Variants of an antibody Fv against a RelE/ParE family toxin

The starting design is an antibody Fv that lies across a largely helical, glutamate-rich face of its target, a type II toxin-antitoxin system RelE/ParE family toxin from the Chryseobacterium group. Nothing here is measured; every structure and effect is predicted.

Target: MFKIRWMPEAEQEYYSTLEYWIEHNKSTEYSLKIMQEVERFEEILISNPHLGKTTNTELSVLKITMLNQFYIYYKVTQRTINIIAFKSTHEDHHKHGLGI

Starting design: VH: EVQLVESGGGLVQPGGSLRLSCAASGFTYRIVLMNWVRQAPGKGLEWVGEILLLTSSSTTHYAESVKGRFTISRDDSKNSLYLQMNSLKTEDTAVYYCARFVLLRVRSDRDQEPDDPWGQGTTVTVSS VL: DIVMTQTPLSLSVTPGQPASISCKSSQSFSNSYARRFINWVLQKPGQSPQRLIYEVSNRASGVPDRFSGSGSGTDFTLKISRVEAEDVGVYYCMQHLGRLTFGQGTKLEIK

Folding the sequences together gives this model.
Amino acid sequence: MFKIRWMPEAEQEYYSTLEYWIEHNKSTEYSLKIMQEVERFEEILISNPHLGKTTNTELSVLKITMLNQFYIYYKVTQRTINIIAFKSTHEDHHKHGLGI
Amino acid sequence: EVQLVESGGGLVQPGGSLRLSCAASGFTYRIVLMNWVRQAPGKGLEWVGEILLLTSSSTTHYAESVKGRFTISRDDSKNSLYLQMNSLKTEDTAVYYCARFVLLRVRSDRDQEPDDPWGQGTTVTVSS
Amino acid sequence: DIVMTQTPLSLSVTPGQPASISCKSSQSFSNSYARRFINWVLQKPGQSPQRLIYEVSNRASGVPDRFSGSGSGTDFTLKISRVEAEDVGVYYCMQHLGRLTFGQGTKLEIK
């Protein structure tokens, strides 16, 4: 079965997103919802690793849209789904160096 | 291997003040929920308050029974948490524990047994 | 706040016999994420609380396999297949999805 691995940069982006919304909303409620949805997508990806949209053929990068507000970027290697970035849909993704 | 050590308990008269300390070591998580929990003699566990620790800020909440009298603060340079108790009442007599619960974890951390220890507690006695 | 209600509040058990403790929550923990916040702790006489079961059903390190946890939704159960003298103490269910709350505790004694 596939397993999920968060790369350090993606993990930092994810935590920064959770902290941002806690501070913005003065509540953990939305950040807990983000966590719940991430966990749901991780389970989906384990069952269907190539569900995401290909965003860079040369780098084999796939993208999932979550809550209509976030992108999860990942690569599939052997039996591992590597989460490589976690971005807001409002960011300029052409500048991130992911070839996306 | 997070360890939590409480200190600062003692005997105090009603209306007095005490400051409890919780020394923490081995933190590896960015978003940490720290709790003060108390146990009156012969009673169950009662939540006192929490501090949510973020990278550059913190947020606190308190049980209604202590709100306005107790304050939770932190000193990151000493990896320590404090419970300032003012206007103490006899019903505040209890063993006070600090306890950590990692609220937000990524997948790689979720596959491991959580390291969410309880301290050994510090006793507060409020009596005339 | 999420209310956790334990039954029974007291058990007196002959050594070697099974024991079962029920915990009901005022709010449902129906998905796999929410259940990560359900724990059981044991407070032995004169000691601080210690983790017994985490995430509904996982035994903490050093906990004998005679302890088992189960449940979903609003109903959670701790079972001891064969009670031993060292199992005496007060058992609490707890949750930390919301503000940390505990059941009332179940005192286990040897008959």

Numbering is sequential along each chain. Binder residues carry VH or VL, and unprefixed residues belong to the target.

In CDR-H1, VH R30 hydrogen-bonds to Q12 and S16 and pairs with E19, while VH I31 rests on Y15, L18 and E19. CDR-H2 covers I22 with VH L52 and VH L54 and hydrogen-bonds to E19 and E23. CDR-H3 sets VH L104 against L18 and M35, and VH V106 against E11, Y14 and Y15. Farther along, VH R110 forms salt bridges with E39 and E42, and VL R36 also pairs with E39.

1. The first candidate is VL Y33H. Predicted affinity is maintained, and the parent stays. In CDR-L1, histidine lies against M35, Q36 and E39 as tyrosine does, and adds a hydrogen bond to E39. That bond may only repay the cost of taking water away from both partners.

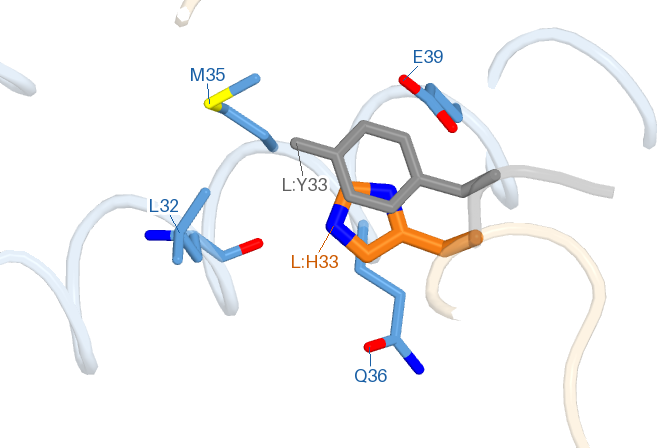
VL Y33H beside L32, M35, Q36 and E39, with the old side chain gray, the new one orange and target residues blue. Here and below, any dashes link polar atoms that lie close in one sampled model; the description keeps to bonds found in a majority of the models.

2. In this binder, VH T55N is predicted to reduce binding. The CDR-H2 threonine hydrogen-bonds to E19 through both backbone and side chain. The asparagine candidate cannot be placed reliably, so disruption of that arrangement is only a plausible explanation. Threonine stays.

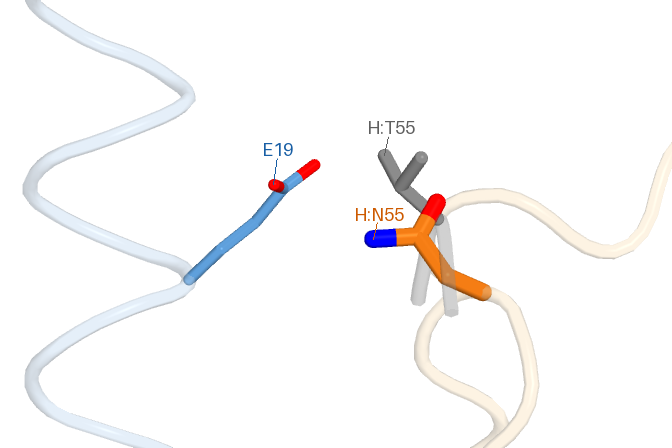
VH T55N beside E19.

3. Introducing VH R107L is expected to leave binding intact, and it is not carried forward. The CDR-H3 arginine leans on I4 and E42, whereas leucine settles against W6, E11, Y14 and Y15, and VH V106 loses Y14. It looks like an even trade of one patch for another.

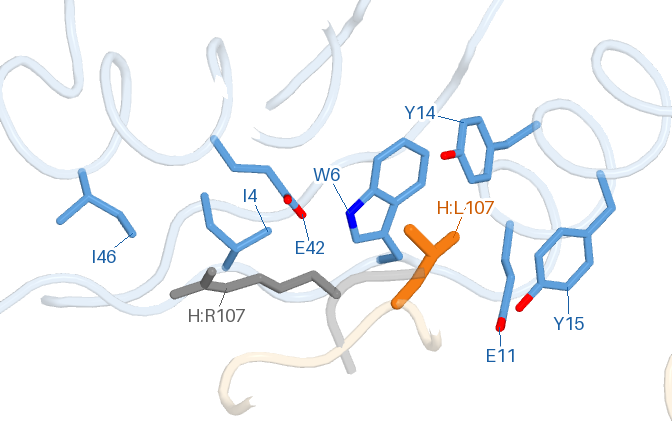
VH R107L with I4, W6, E11, Y14, Y15 and E42.

4. In this model, VL N31S appears to leave the Fv no better or worse at binding. The CDR-L1 asparagine only grazes Q36, and serine finds no lasting partner, so little seems to be at stake. The parent is unchanged.

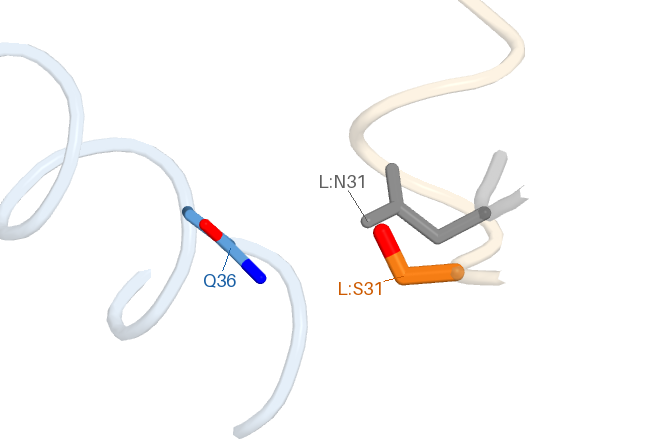
VL N31S near Q36.

5. With VH D109W, computed affinity is about the same, and the parent stands. Tryptophan removes a CDR-H3 negative charge close to E11 but hardly reaches that residue itself. VH R107 gains a salt bridge to E43 while VH R110 loses its bridge to E39, so gains and losses may cancel.

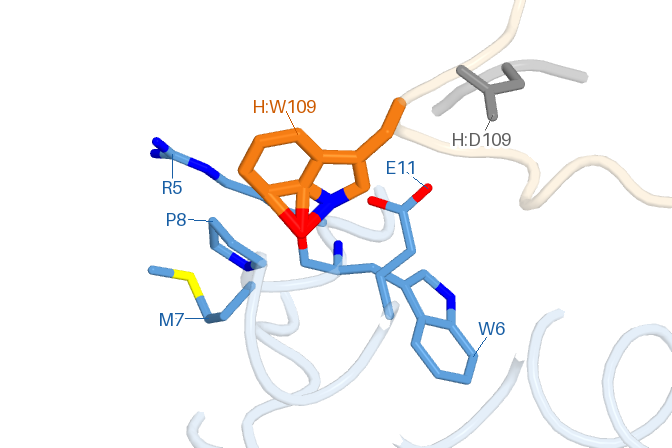
VH D109W near W6, P8 and E11, with the old binder laid onto the new pose.

6. VL Y33F boosts this binder's predicted binding and becomes the parent. Phenylalanine keeps M35, Q36 and E39 and also reaches L32, while VH R107 gains a salt bridge to E43. Since tyrosine and histidine fare alike, the patch around L32 and M35 probably prefers a ring without polar groups.

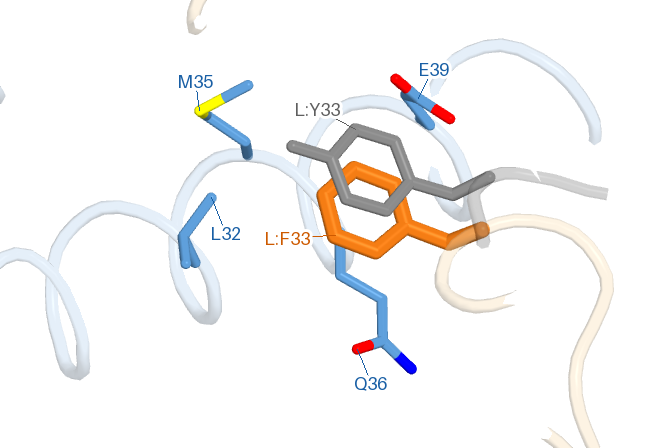
VL Y33F against L32, M35, Q36 and E39.

7. Introducing VH I31L is predicted to leave binding as it is. In the current parent, this CDR-H1 isoleucine contacts just E19. Leucine spreads onto Y15 and L18 too, and VH L54 picks up E23. Isoleucine reaches Y15 and L18 in the starting model, so leucine may offer little new. It is not kept.

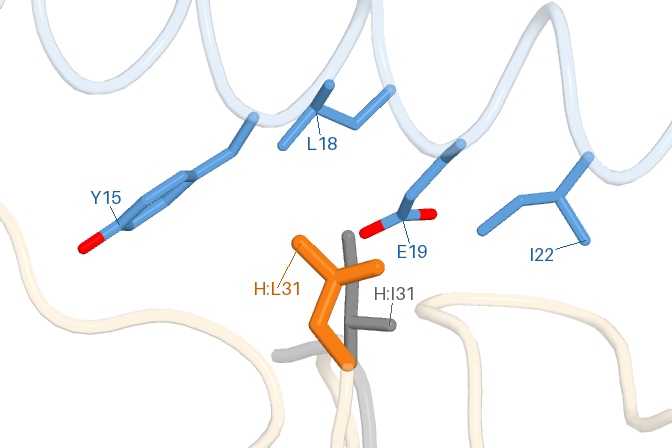
VH I31L with Y15, L18, E19 and I22.

8. In the model, VH T59V appears to make the Fv a better binder, and it is carried forward. The CDR-H2 threonine merely brushes K26, in a target loop, whereas valine rests against it, and VH L54 gains E23. Exchanging a hydroxyl for a methyl preserves the shape and probably suits the hydrocarbon stem of the lysine.

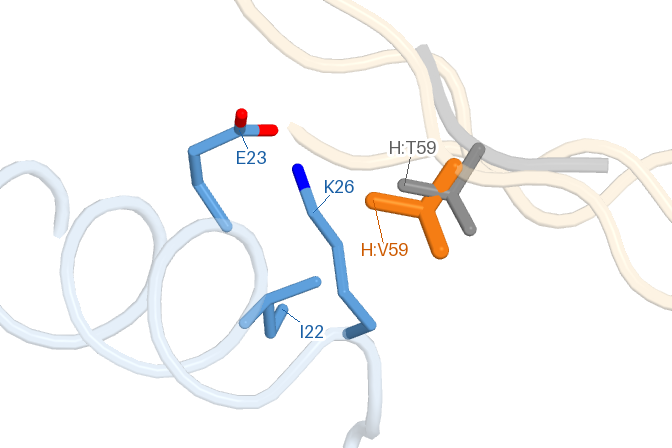
VH T59V beside I22, E23 and K26.

9. Next is VH L52W, and predicted affinity worsens. In this parent the CDR-H2 leucine touches T28. Tryptophan adds I22, as does VH V59, but VH L103 loses T28 and L32, and VL F33 loses L32. The bulky ring may hold its neighbours off the surface. Leucine remains.

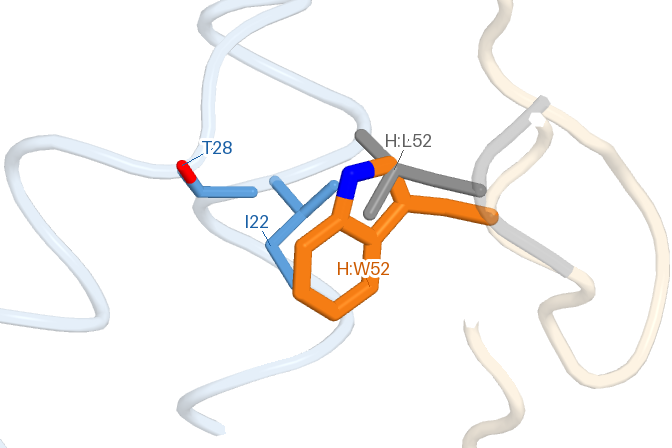
VH L52W with I22 and T28.

10. In this binder, VH V59W reduces modelled binding, so valine stays. Tryptophan extends the contact from K26 to I22 and E23, but framework residue VH H61 loses its hydrogen bond to the K26 backbone, and VL F33 loses L32. The position seems to favor an apolar group small enough to leave its surroundings in place.

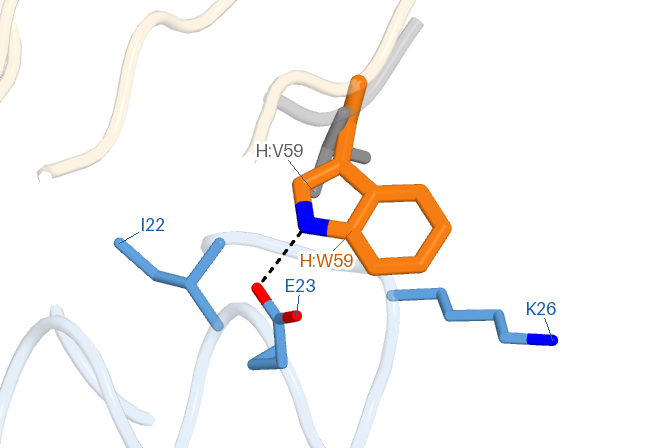
VH V59W beside I22, E23 and K26.

11. Introducing VH L104A is predicted to raise binding, and this candidate becomes the parent. Alanine keeps M35 but gives up leucine's contact with L18, while neighbouring VH L103 loosens from T28 and L32. These losses do not explain the gain; relief of crowding in CDR-H3 is one possibility.

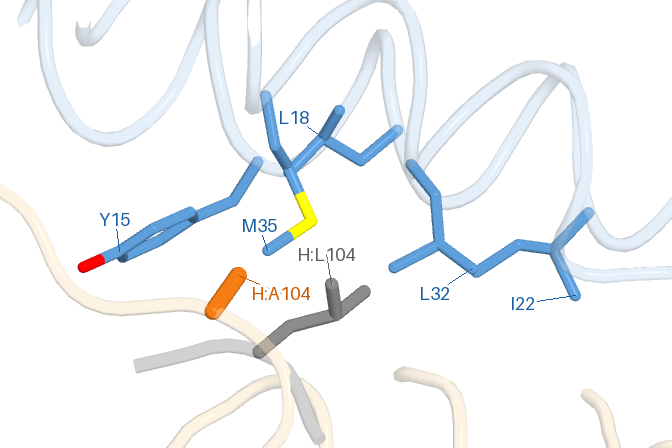
VH L104A among Y15, L18, I22, L32 and M35.

12. As modelled, VH L103F leaves the Fv neither better nor worse at binding, and the parent is retained. The CDR-H3 leucine skims I22, T28, L32 and M35, while phenylalanine sits firmly on all of them and on S31. Fitting the ring may cost as much as the added contact returns.

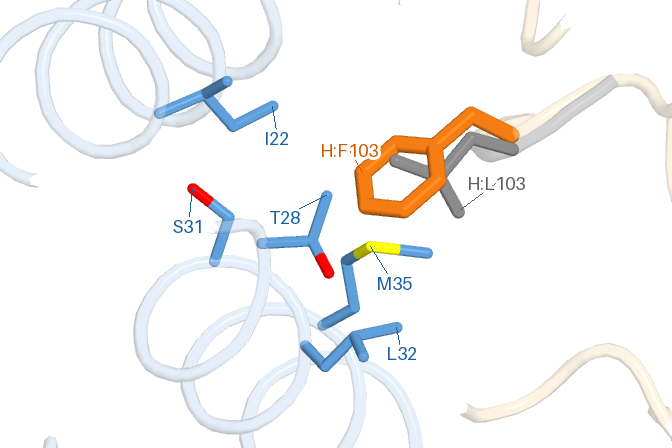
VH L103F among I22, T28, S31, L32 and M35.

13. With VH S58Y, predicted affinity falls sharply, and the mutation is dropped. The CDR-H2 serine lies just within reach of E23; tyrosine holds no stable contact, and the Fv shifts on the target. VH R30 loses its original hydrogen bonds to Q12 and its contact with Y15, instead pairing with E9 and bonding to Q12 through its own backbone. VH I31 moves onto P8. The damage probably comes from this displacement.

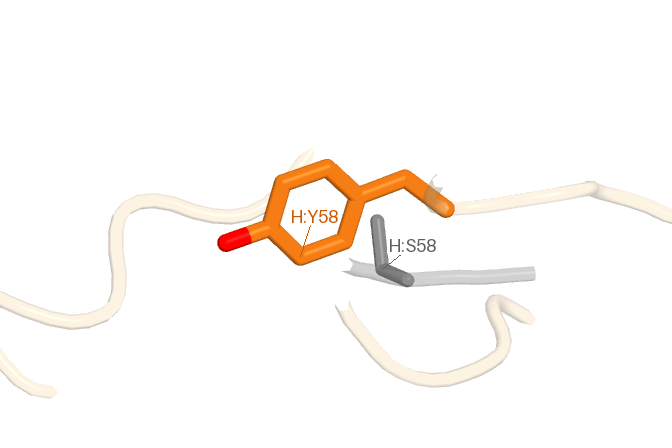
VH S58Y, with the old binder laid onto the new pose and no target residue close enough to draw.

14. In this binder, VH L52I is expected to boost binding, and it joins the parent. Leucine here touches I22 and T28, whereas isoleucine keeps only I22, so contacts alone do not account for the result. Branching nearer the backbone may fit I22 better or steady CDR-H2.

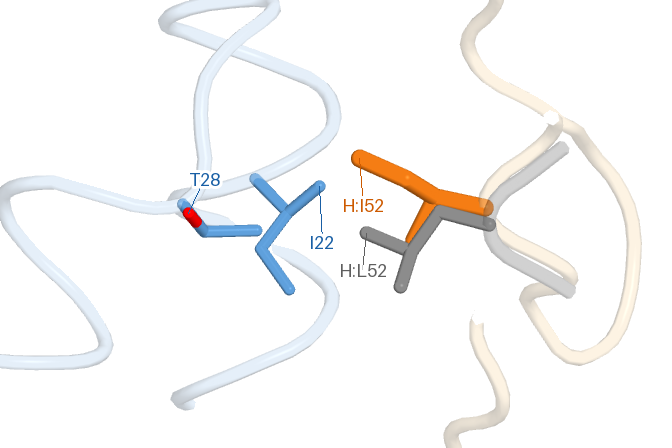
VH L52I with I22 and T28.

15. Introducing VH I52W is predicted to lower binding, so isoleucine stays. Tryptophan keeps I22 and regains T28, but VH R107 comes off E42 and VL F37 off L32. As in candidate 9, bulk here seems to be paid for elsewhere in the interface.

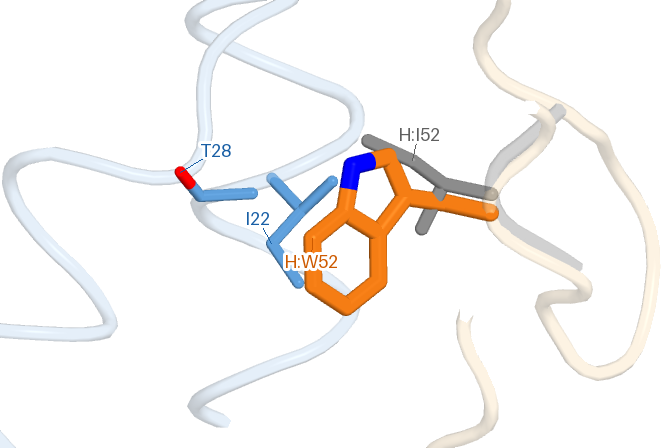
VH I52W with I22 and T28.

The best design is candidate 14, which combines VL Y33F, VH T59V, VH L104A and VH L52I. It is predicted to bind far better than the start, and its interface is modelled with confidence.

Final design: VH: EVQLVESGGGLVQPGGSLRLSCAASGFTYRIVLMNWVRQAPGKGLEWVGEIILLTSSSVTHYAESVKGRFTISRDDSKNSLYLQMNSLKTEDTAVYYCARFVLARVRSDRDQEPDDPWGQGTTVTVSS VL: DIVMTQTPLSLSVTPGQPASISCKSSQSFSNSFARRFINWVLQKPGQSPQRLIYEVSNRASGVPDRFSGSGSGTDFTLKISRVEAEDVGVYYCMQHLGRLTFGQGTKLEIK

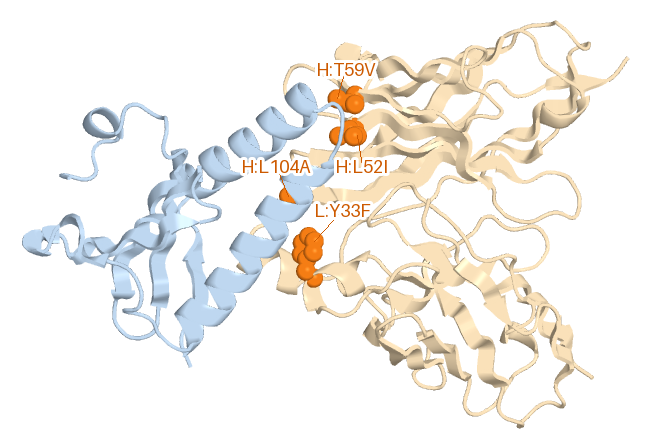
The final complex, with the target pale blue, the binder pale orange and side chains that differ from the start as orange spheres.

Against this target, the predictions favor polar anchors around a closely fitted apolar surface. VH R30 holds Q12, S16 and E19, and the small hydroxyl side chains of VH T55 and VH S57 bond to E19 and E23. VH R107, VH R110 and VL R36 meet the acidic stretch of E39, E42 and E43, although leucine does about as well at VH 107. Most of these anchors are not varied, so their importance is inferred from the structure. Between them, VH I31, VH L54 and VH V106 cover the helix bearing Y15 and I22.

The preferred apolar groups are phenylalanine at VL 33 over L32 and M35, isoleucine at VH 52 on I22, valine at VH 59 against I22 and K26, and alanine at VH 104 by Y15 and M35. The predictions disfavor tryptophan at VH 52 or VH 59, asparagine at VH 55 and, above all, tyrosine at VH 58. They favor a side chain that fits its site over a bulkier one that touches more of the target while loosening contacts elsewhere.